# Editing a nanobody against a site-specific DNA recombinase

The target is a site-specific DNA recombinase from Bacillota, or possibly one domain of it.

Target sequence: MGYEVILEELLDTTKLEKKAANIQNEMEIVEELFRKMVDENSRTTMDQKKYSKKYNELVERYKKAQDELTEVEEKIQEDKVRKDSIDTFIDRLKSQETILTDFDEALWASTIDKVVIEDDITFYFRDGTEIRQELS

Starting nanobody, numbered sequentially along its chain: QVQLVESGGGLVQPGGSLRLSCAASGFPFSLFAMSWVRQAPGEGFEWVSSISPGGDTFDGDSAKGRFTTSRDDAKNTLYLQMSNLQPEDTGVYYCATGYLDDDGLSAASWGQGTQVTVSS

Here is the predicted structure of the unmutated complex.
């Protein structure tokens, strides 16, 4: 298993994209509840203060979902930028003749100890060498 | 993303009038109740008015008879027409989502506010 497959799994946005879709569906549900609640107020003798509190619960629910969606979308964008930065760096490594002319998964796996992804990506080699790539 | 941008504030003499606007975006404005809230220097927030999605208005004690709240759902804009302004009306006026009559100042989305100054 090559480092590219490991990095793809760590930066896979599929779960985050599904989460974003679920949050968007939640917002649509809340919009439907708004419409029903407006209809019910025109046909009920409900105390206005009680109605306002129930209505404001929907406003809060919508705001919470929108905030979560924003956060998830920002994480998706960050992961895409990190992936592009890593791919670009790896392409430069593969294109340099002095690095490896026969670079393959078995050789790479025998020389890499671990890869750590935070704000930057750091390659830890078995010989103790560290290579740090700044992500944008 | 919810955005609320207030405008129309300024300096006015006692007895004068101002019309505040709140440009809204990032949510289905026509489905939301909207409120005006103000804060005088050194004081807490005071609810001014609310307007339902259907256009029904609810006024706080300070607004009755002097301020008129309206909305234009085609333009996603909330309005506050203020008349007969007095020095005690000085403060920052905020547009917010939801009904905020004394209880609900914590959960609504808020604009950055517009300054109204009534100087004698």
């Amino acid at each position: 298993m090559g480092y590219e497959v490991i990095l793809e799994e760590l930066l896979d946005t599929t779960k985050l994209e599904k989460k974003a879709a679920n949050i968007q569906n939640e917002m649509e549900i809340v919009e439907e509840l708004f419409r029903k609640m407006v209809d019910e107020n025109s046909r009920t003798t409900m105390d206005q203060k009680k109605y306002s509190k129930k209505y404001n619960e929907l406003v809060e629910r919508y705001k919470k979902a929108q905030d979560e969606l924003t956060e998830v979308e920002e994480k998706i964008q960050e992961d895409k930028v990190r992936k592009d930065s890593i791919d670009t760096f790896i392409d430069r490594l593969k294109s340099q003749e002095t690095i490896l002319t026969d670079f393959d998964e078995a050789l790479w796996a025998s020389t890499i100890d671990k890869v750590v992804i935070e704000d930057d990506i750091t390659f830890y080699f078995r010989d103790g060498t560290e290579i740090r790539q700044e992500l944008s | 993303q919810v955005q609320l941008v207030e405008s129309g504030g300024g300096l006015v003499q006692p007895g004068g009038s101002l019309r505040l606007s709140c440009a809204a975006s990032g949510f289905p404005f026509s489905l939301f109740a909207m409120s005006w809230v103000r804060q005088a220097p050194g004081e807490g927030f005071e609810w001014v008015s609310s307007i339902s999605p259907g256009g029904d208005t609810f006024d706080g004690d300070s607004a009755k008879g002097r301020f008129t709240t309206s909305r234009d759902d085609a333009k996603n804009t909330l309005y506050l027409q203020m008349s007969n302004l007095q020095p005690e009306d000085t403060g920052v006026y905020y547009c917010a989502t939801g009904y905020l009559d004394d209880d609900g100042l914590s959960a609504a989305s808020w604009g950055q506010g517009t300054q109204v100054t009534v100087s004698s």

All structures and binding outcomes here are predictions, and none rests on experiment.

## Trial 1: L31P and F58E

L31P replaces a CDR1 leucine that rests against target E31, F34 and R35, its backbone hydrogen-bonded to target Y55. F58E replaces a CDR2 ring touching target Q48. The predicted interface is likely worse than that of the starting design, which remains the current lead. The variant cannot be placed reliably. Proline may distort the loop, or glutamate may fit poorly, but the effects cannot be separated.

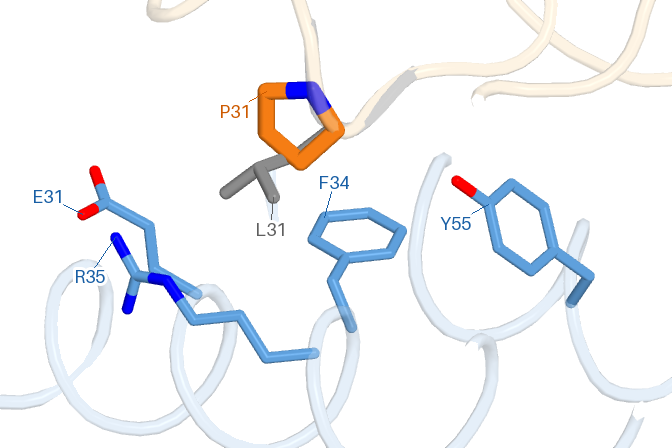
L31P, overlaid on the earlier pose, with the old side chain gray, the new one orange and target E31, F34, R35 and Y55 blue. Each close-up shows one of several predicted models, with close polar atoms joined by dashes; the text counts only contacts that most of the models share.

## Trial 2: G98A and Y99W

G98A and Y99W enlarge adjacent CDR3 residues. G98 grazes target N56 and V59, while Y99 lies against target Y51, S52 and Y55 and makes a backbone hydrogen bond to N56. With these edits, the modelled association seems to deteriorate. No dependable pose emerges, and either larger side chain could crowd the target helix.

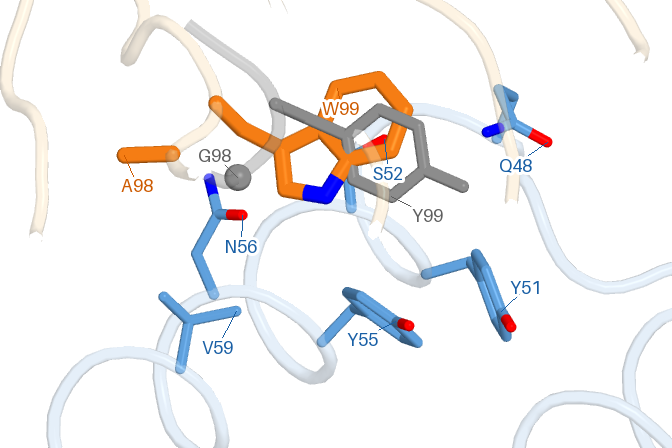
G98A and Y99W, overlaid on the earlier pose, near target Y51, S52, Y55, N56 and V59.

## Trial 3: F27Y and D103L

F27Y adds a hydroxyl to a CDR1 ring that brushes target Y62, and D103L removes a CDR3 carboxylate in marginal contact with target K53. After these edits, the binder is expected to gain affinity over the current lead, and both are carried forward. Binder Y27 still only brushes Y62, and L103 makes no lasting contact. The contacts do not explain the gain, and neither edit can be credited alone.

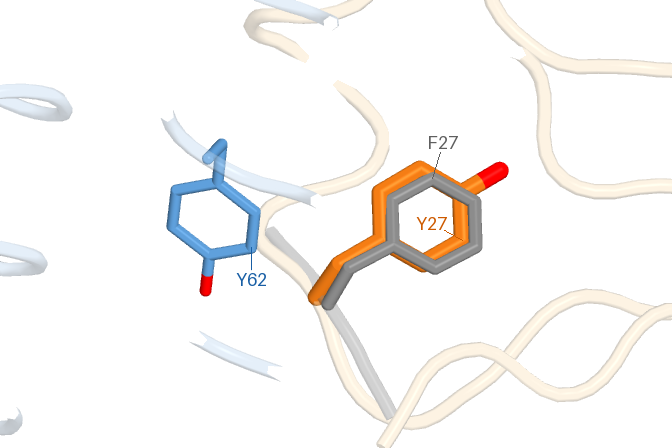
F27Y beside target Y62.

## Trial 4: P28L and G98T

P28L replaces a CDR1 proline seated against target E31 and Y62, while G98T adds a branched side chain where CDR3 skims target N56 and V59. The predicted interface is likely far worse than the current lead's. The binder's placement becomes uncertain. Lost rigidity in CDR1 and crowding in CDR3 are both plausible causes.

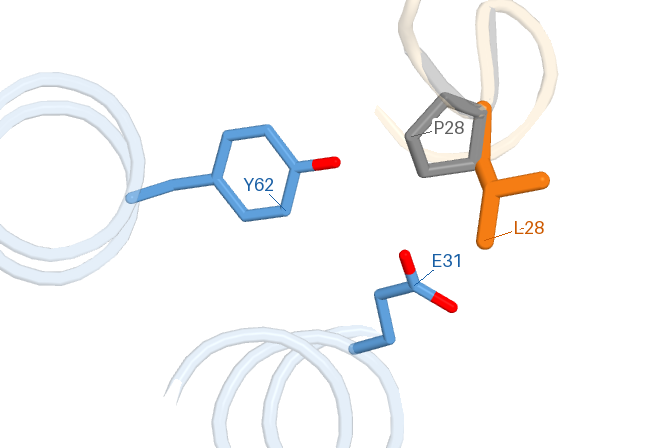
P28L, overlaid on the earlier pose, with target E31 and Y62.

## Trial 5: F32N

F32N puts a small amide in place of the CDR1 ring that contacts target F34, V59 and Y62. With this edit, the computed association seems to deteriorate sharply. No convincing pose remains. Those three target residues form a largely hydrophobic patch, which asparagine is probably too short and too polar to cover.

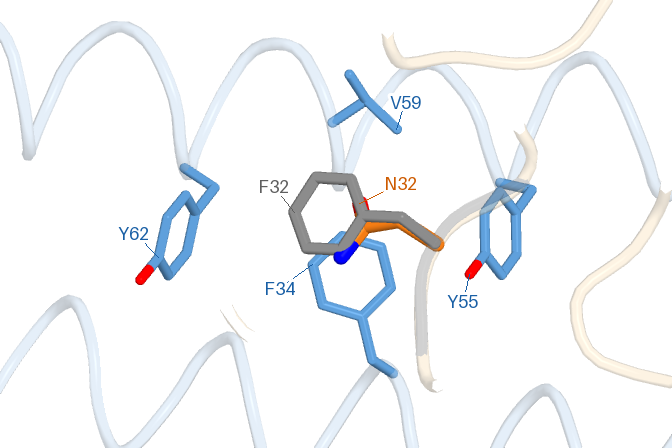
F32N, overlaid on the earlier pose, among target F34, Y55, V59 and Y62.

## Trial 6: Y99W

Y99W now appears alone, replacing the CDR3 tyrosine that meets target S52 and Y55 and hydrogen-bonds through its backbone to N56. The binder is predicted to lose affinity relative to the current lead. Its new contacts are uncertain, but tryptophan is unfavorable even without G98A. An aromatic ring is apparently not enough: the indole may be too bulky, or the tyrosine hydroxyl may matter.

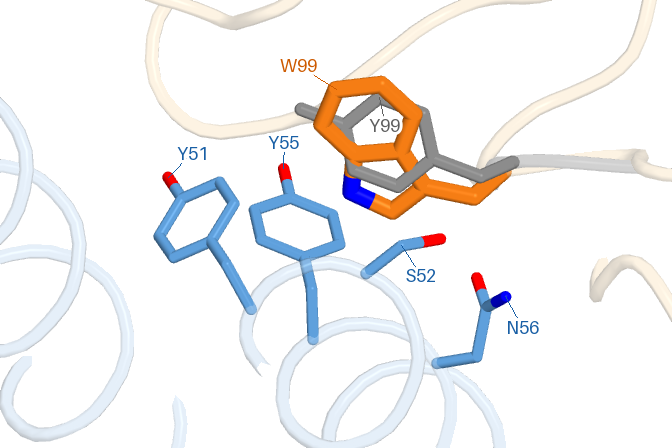
Y99W with target Y51, S52, Y55 and N56.

## Trial 7: G26N

G26N adds a side chain to the CDR1 glycine whose backbone hydrogen-bonds to target Q66. The modelled interface is likely poorer than that of the current lead. The variant has no well-defined position on the target. Glycine allows unusual backbone angles, and the loop may rely on that freedom to reach Q66.

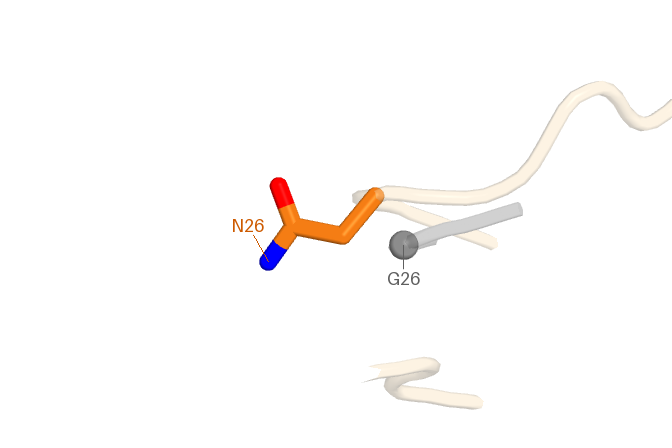
G26N, with no target residue near enough to be drawn.

## Trial 8: T97S

T97S removes a methyl group at the base of CDR3, where threonine lightly touches target V59. With this edit, the predicted association seems to weaken. No reliable pose is found. So faint a contact hardly explains the loss; threonine's branched side chain may instead support the shape of the loop.

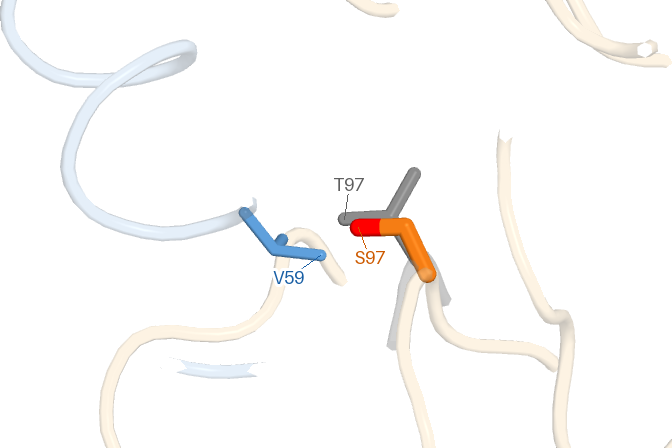
T97S near target V59.

## Trial 9: A107G

A107G strips the methyl group from a CDR3 alanine lying against target E60. After the edit, the binder shows a predicted gain in affinity, and this variant becomes the current lead. Binder G107 now forms a backbone hydrogen bond to E60, and its neighbor S106 gains a hydrogen bond to the same glutamate. Removing the methyl probably lets the loop bring polar groups closer to the carboxylate.

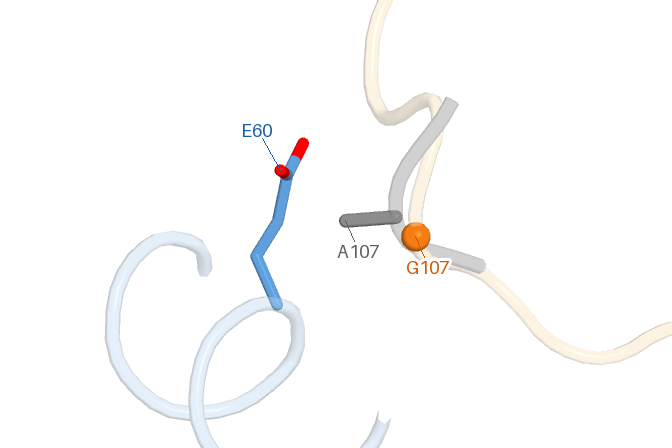
A107G beside target E60.

## Trial 10: F58I

F58I exchanges the CDR2 ring resting on target Q48 for a branched aliphatic side chain. The computed interface is likely about equal to that of the current lead, which keeps F58. Isoleucine also rests on Q48, suggesting that this contact does not require an aromatic ring.

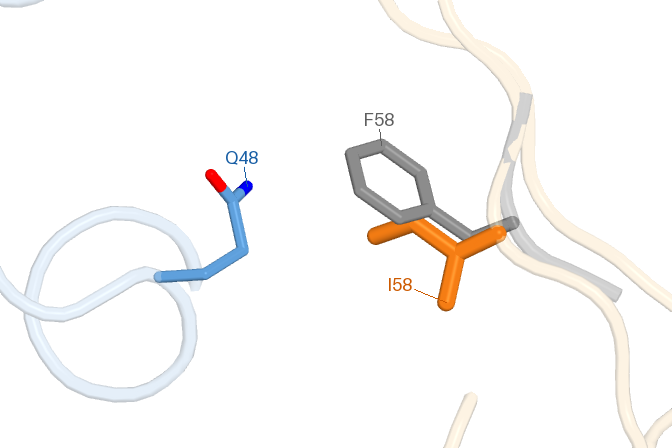
F58I beside target Q48.

## Trial 11: A33K

A33K introduces a long, charged side chain in CDR1, where alanine touches target Y55 and makes a backbone hydrogen bond to it. With lysine, the modelled association seems to deteriorate greatly. The binder finds no settled orientation. There is probably little room beside Y55, and burying a charge there would be costly.

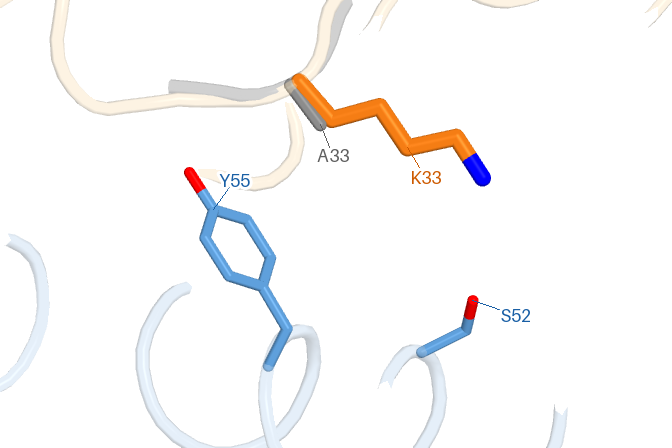
A33K, overlaid on the earlier pose, with target S52 and Y55.

## Trial 12: P53F and L105P

P53F replaces the CDR2 proline that meets target V38 and Y55, and L105P replaces the CDR3 leucine lying across target N56 and V59. A large loss in affinity is expected relative to the current lead. The new contacts cannot be assigned. Each edit alters both side-chain shape and backbone freedom, so either could disrupt the fit.

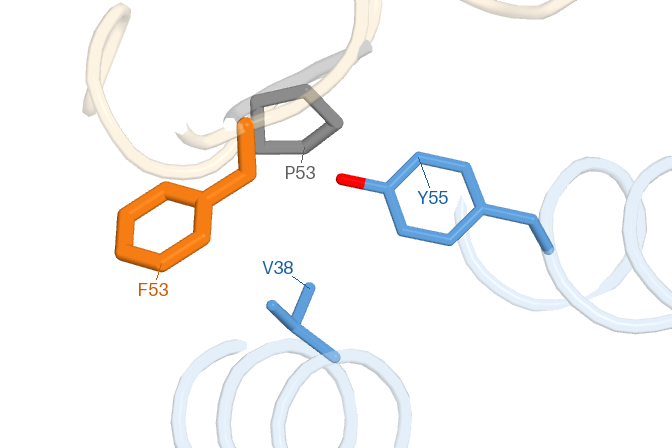
P53F with target V38 and Y55.

## Trial 13: Y99Q and S109Q

In CDR3, Y99Q removes the tyrosine contacting target S52, Y55 and N56, while S109Q lengthens a serine that just reaches target K63. The predicted interface is likely much worse than the current lead's. No trustworthy pose results. Losing the ring is the more plausible cause, given its closer contact, although the pairing leaves this unproven.

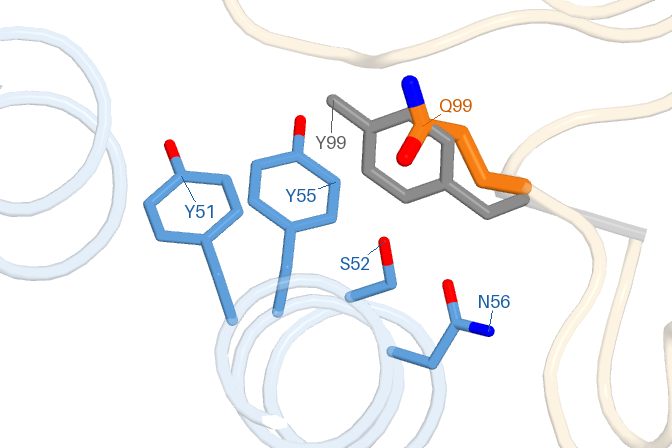
Y99Q, overlaid on the earlier pose, with target Y51, S52, Y55 and N56.

## Trial 14: A33P

A33P replaces the CDR1 alanine that both touches and hydrogen-bonds to target Y55. With proline, the computed association seems to improve, and the edit joins the current lead. Binder P33 sits against target Y55 and V59, and framework Q1 gains contact with target Q66. The backbone hydrogen bonds from binder positions 31 and 33 to Y55 disappear, as does the bond from binder S106 to target E60. Unlike lysine, compact, nonpolar proline probably fills the available space, and it may stiffen the loop, outweighing those losses.

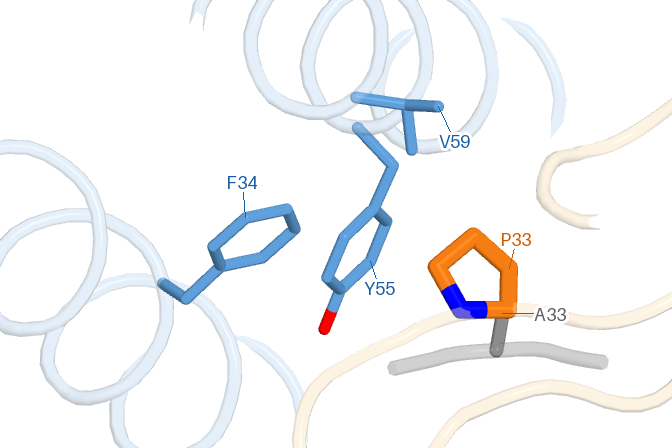
A33P among target F34, Y55 and V59.

## Trial 15: Y99R

Y99R places a positive charge in CDR3, where tyrosine lies against target S52 and Y55 with its backbone bonded to N56. After this edit, the binder is predicted to have far less affinity than the current lead. Its pose is unresolved. Flexible, charged arginine probably cannot reproduce the ring's fit against these uncharged residues.

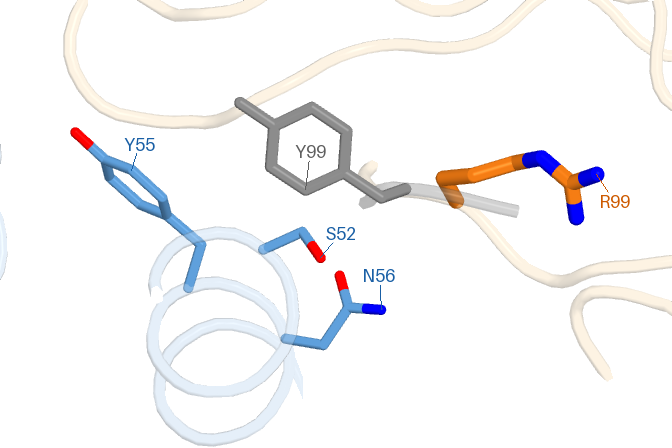
Y99R, overlaid on the earlier pose, with target S52, Y55 and N56.

## Trial 16: L105I and S106T

L105I and S106T alter consecutive CDR3 residues, the leucine contacting target N56 and V59 and the serine grazing target E60. The modelled interface is likely far poorer than that of the current lead. The pose shifts, neither new residue holds a contact, and binder Q1 and F58 leave target Q66 and Q48, respectively. Both new side chains branch next to the backbone, so either or both may reshape the loop despite their conservative chemistry.

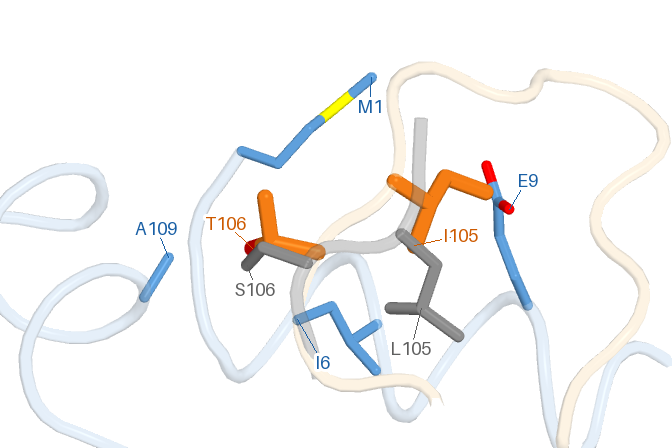
L105I and S106T, with the old binder overlaid on the new pose, near target M1, I6, E9 and A109.

## Trial 17: F32H and Y99L

F32H puts a polar ring in CDR1 where phenylalanine covers target F34, V59 and Y62. Y99L removes the CDR3 ring beside target S52, Y55 and N56. With both edits, the predicted association seems to deteriorate severely. The complex has no reliable geometry. Earlier trials show both positions to be sensitive, so lost packing at either could be responsible.

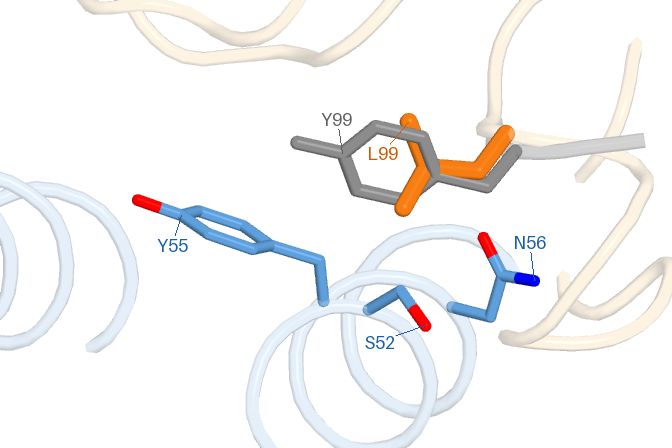
Y99L, overlaid on the earlier pose, with target S52, Y55 and N56.

## Trial 18: F58Q

F58Q substitutes a polar amide for the CDR2 ring on target Q48. The binder is expected to roughly match the current lead in affinity, and the edit is not kept. Binder Q58 only skims Q48, Y99 gains packing against target N56, and Q1 loses contact with target Q66. Together with F58I, this suggests that the Q48 contact contributes little.

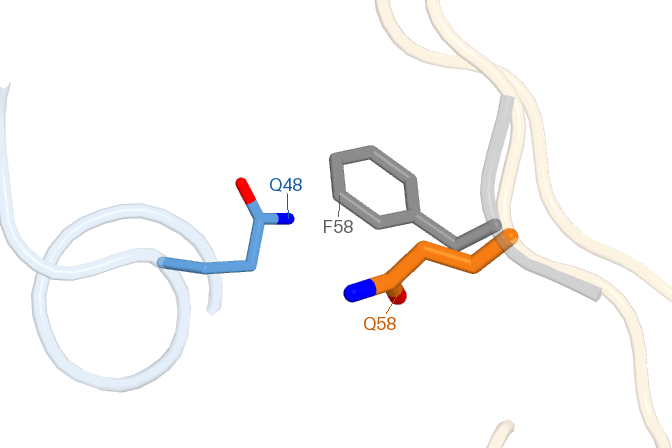
F58Q beside target Q48.

## The design with F27Y, A33P, D103L and A107G

The best design overall is that of trial 14, carrying F27Y, A33P, D103L and A107G. It is predicted to bind far better than the starting nanobody, although confidence in its interface is only moderate.

Final sequence: QVQLVESGGGLVQPGGSLRLSCAASGYPFSLFPMSWVRQAPGEGFEWVSSISPGGDTFDGDSAKGRFTTSRDDAKNTLYLQMSNLQPEDTGVYYCATGYLDDLGLSGASWGQGTQVTVSS

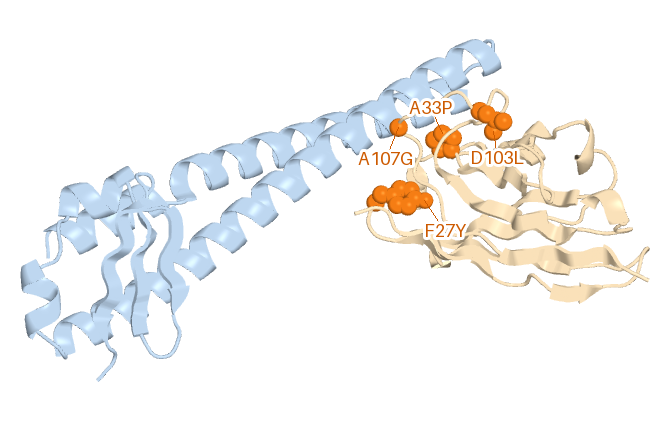
The whole final complex, with the target pale blue, the binder pale orange and side chains that differ from the start as orange spheres.

## What the predictions favor

The predictions favor close, largely nonpolar packing on the target's helical surface around F34, Y55, V59 and Y62. On the binder, the clearest preferences are for phenylalanine at 32 and tyrosine at 99, where every variant tried fares worse. Position 33 favors compact proline over alanine, and position 107 favors glycine, apparently for backbone access to target E60. Binder G26, bonded to target Q66, and T97 are worth keeping. Nonpolar P28, L31, P53 and L105 complete the binder's main contact surface, though the evidence for them, as for G98 and the favorable Y27 and L103, comes only from paired edits. Position 58 is permissive, accepting isoleucine or glutamine.

The predictions disfavor a small polar residue at binder position 32, a long charged one at 33 or 99, and a larger ring at 99. More tentatively, they argue against adding bulk at 98, removing the prolines at 28 and 53, introducing proline at 31 or 105, and adding branching next to the backbone at 105 and 106.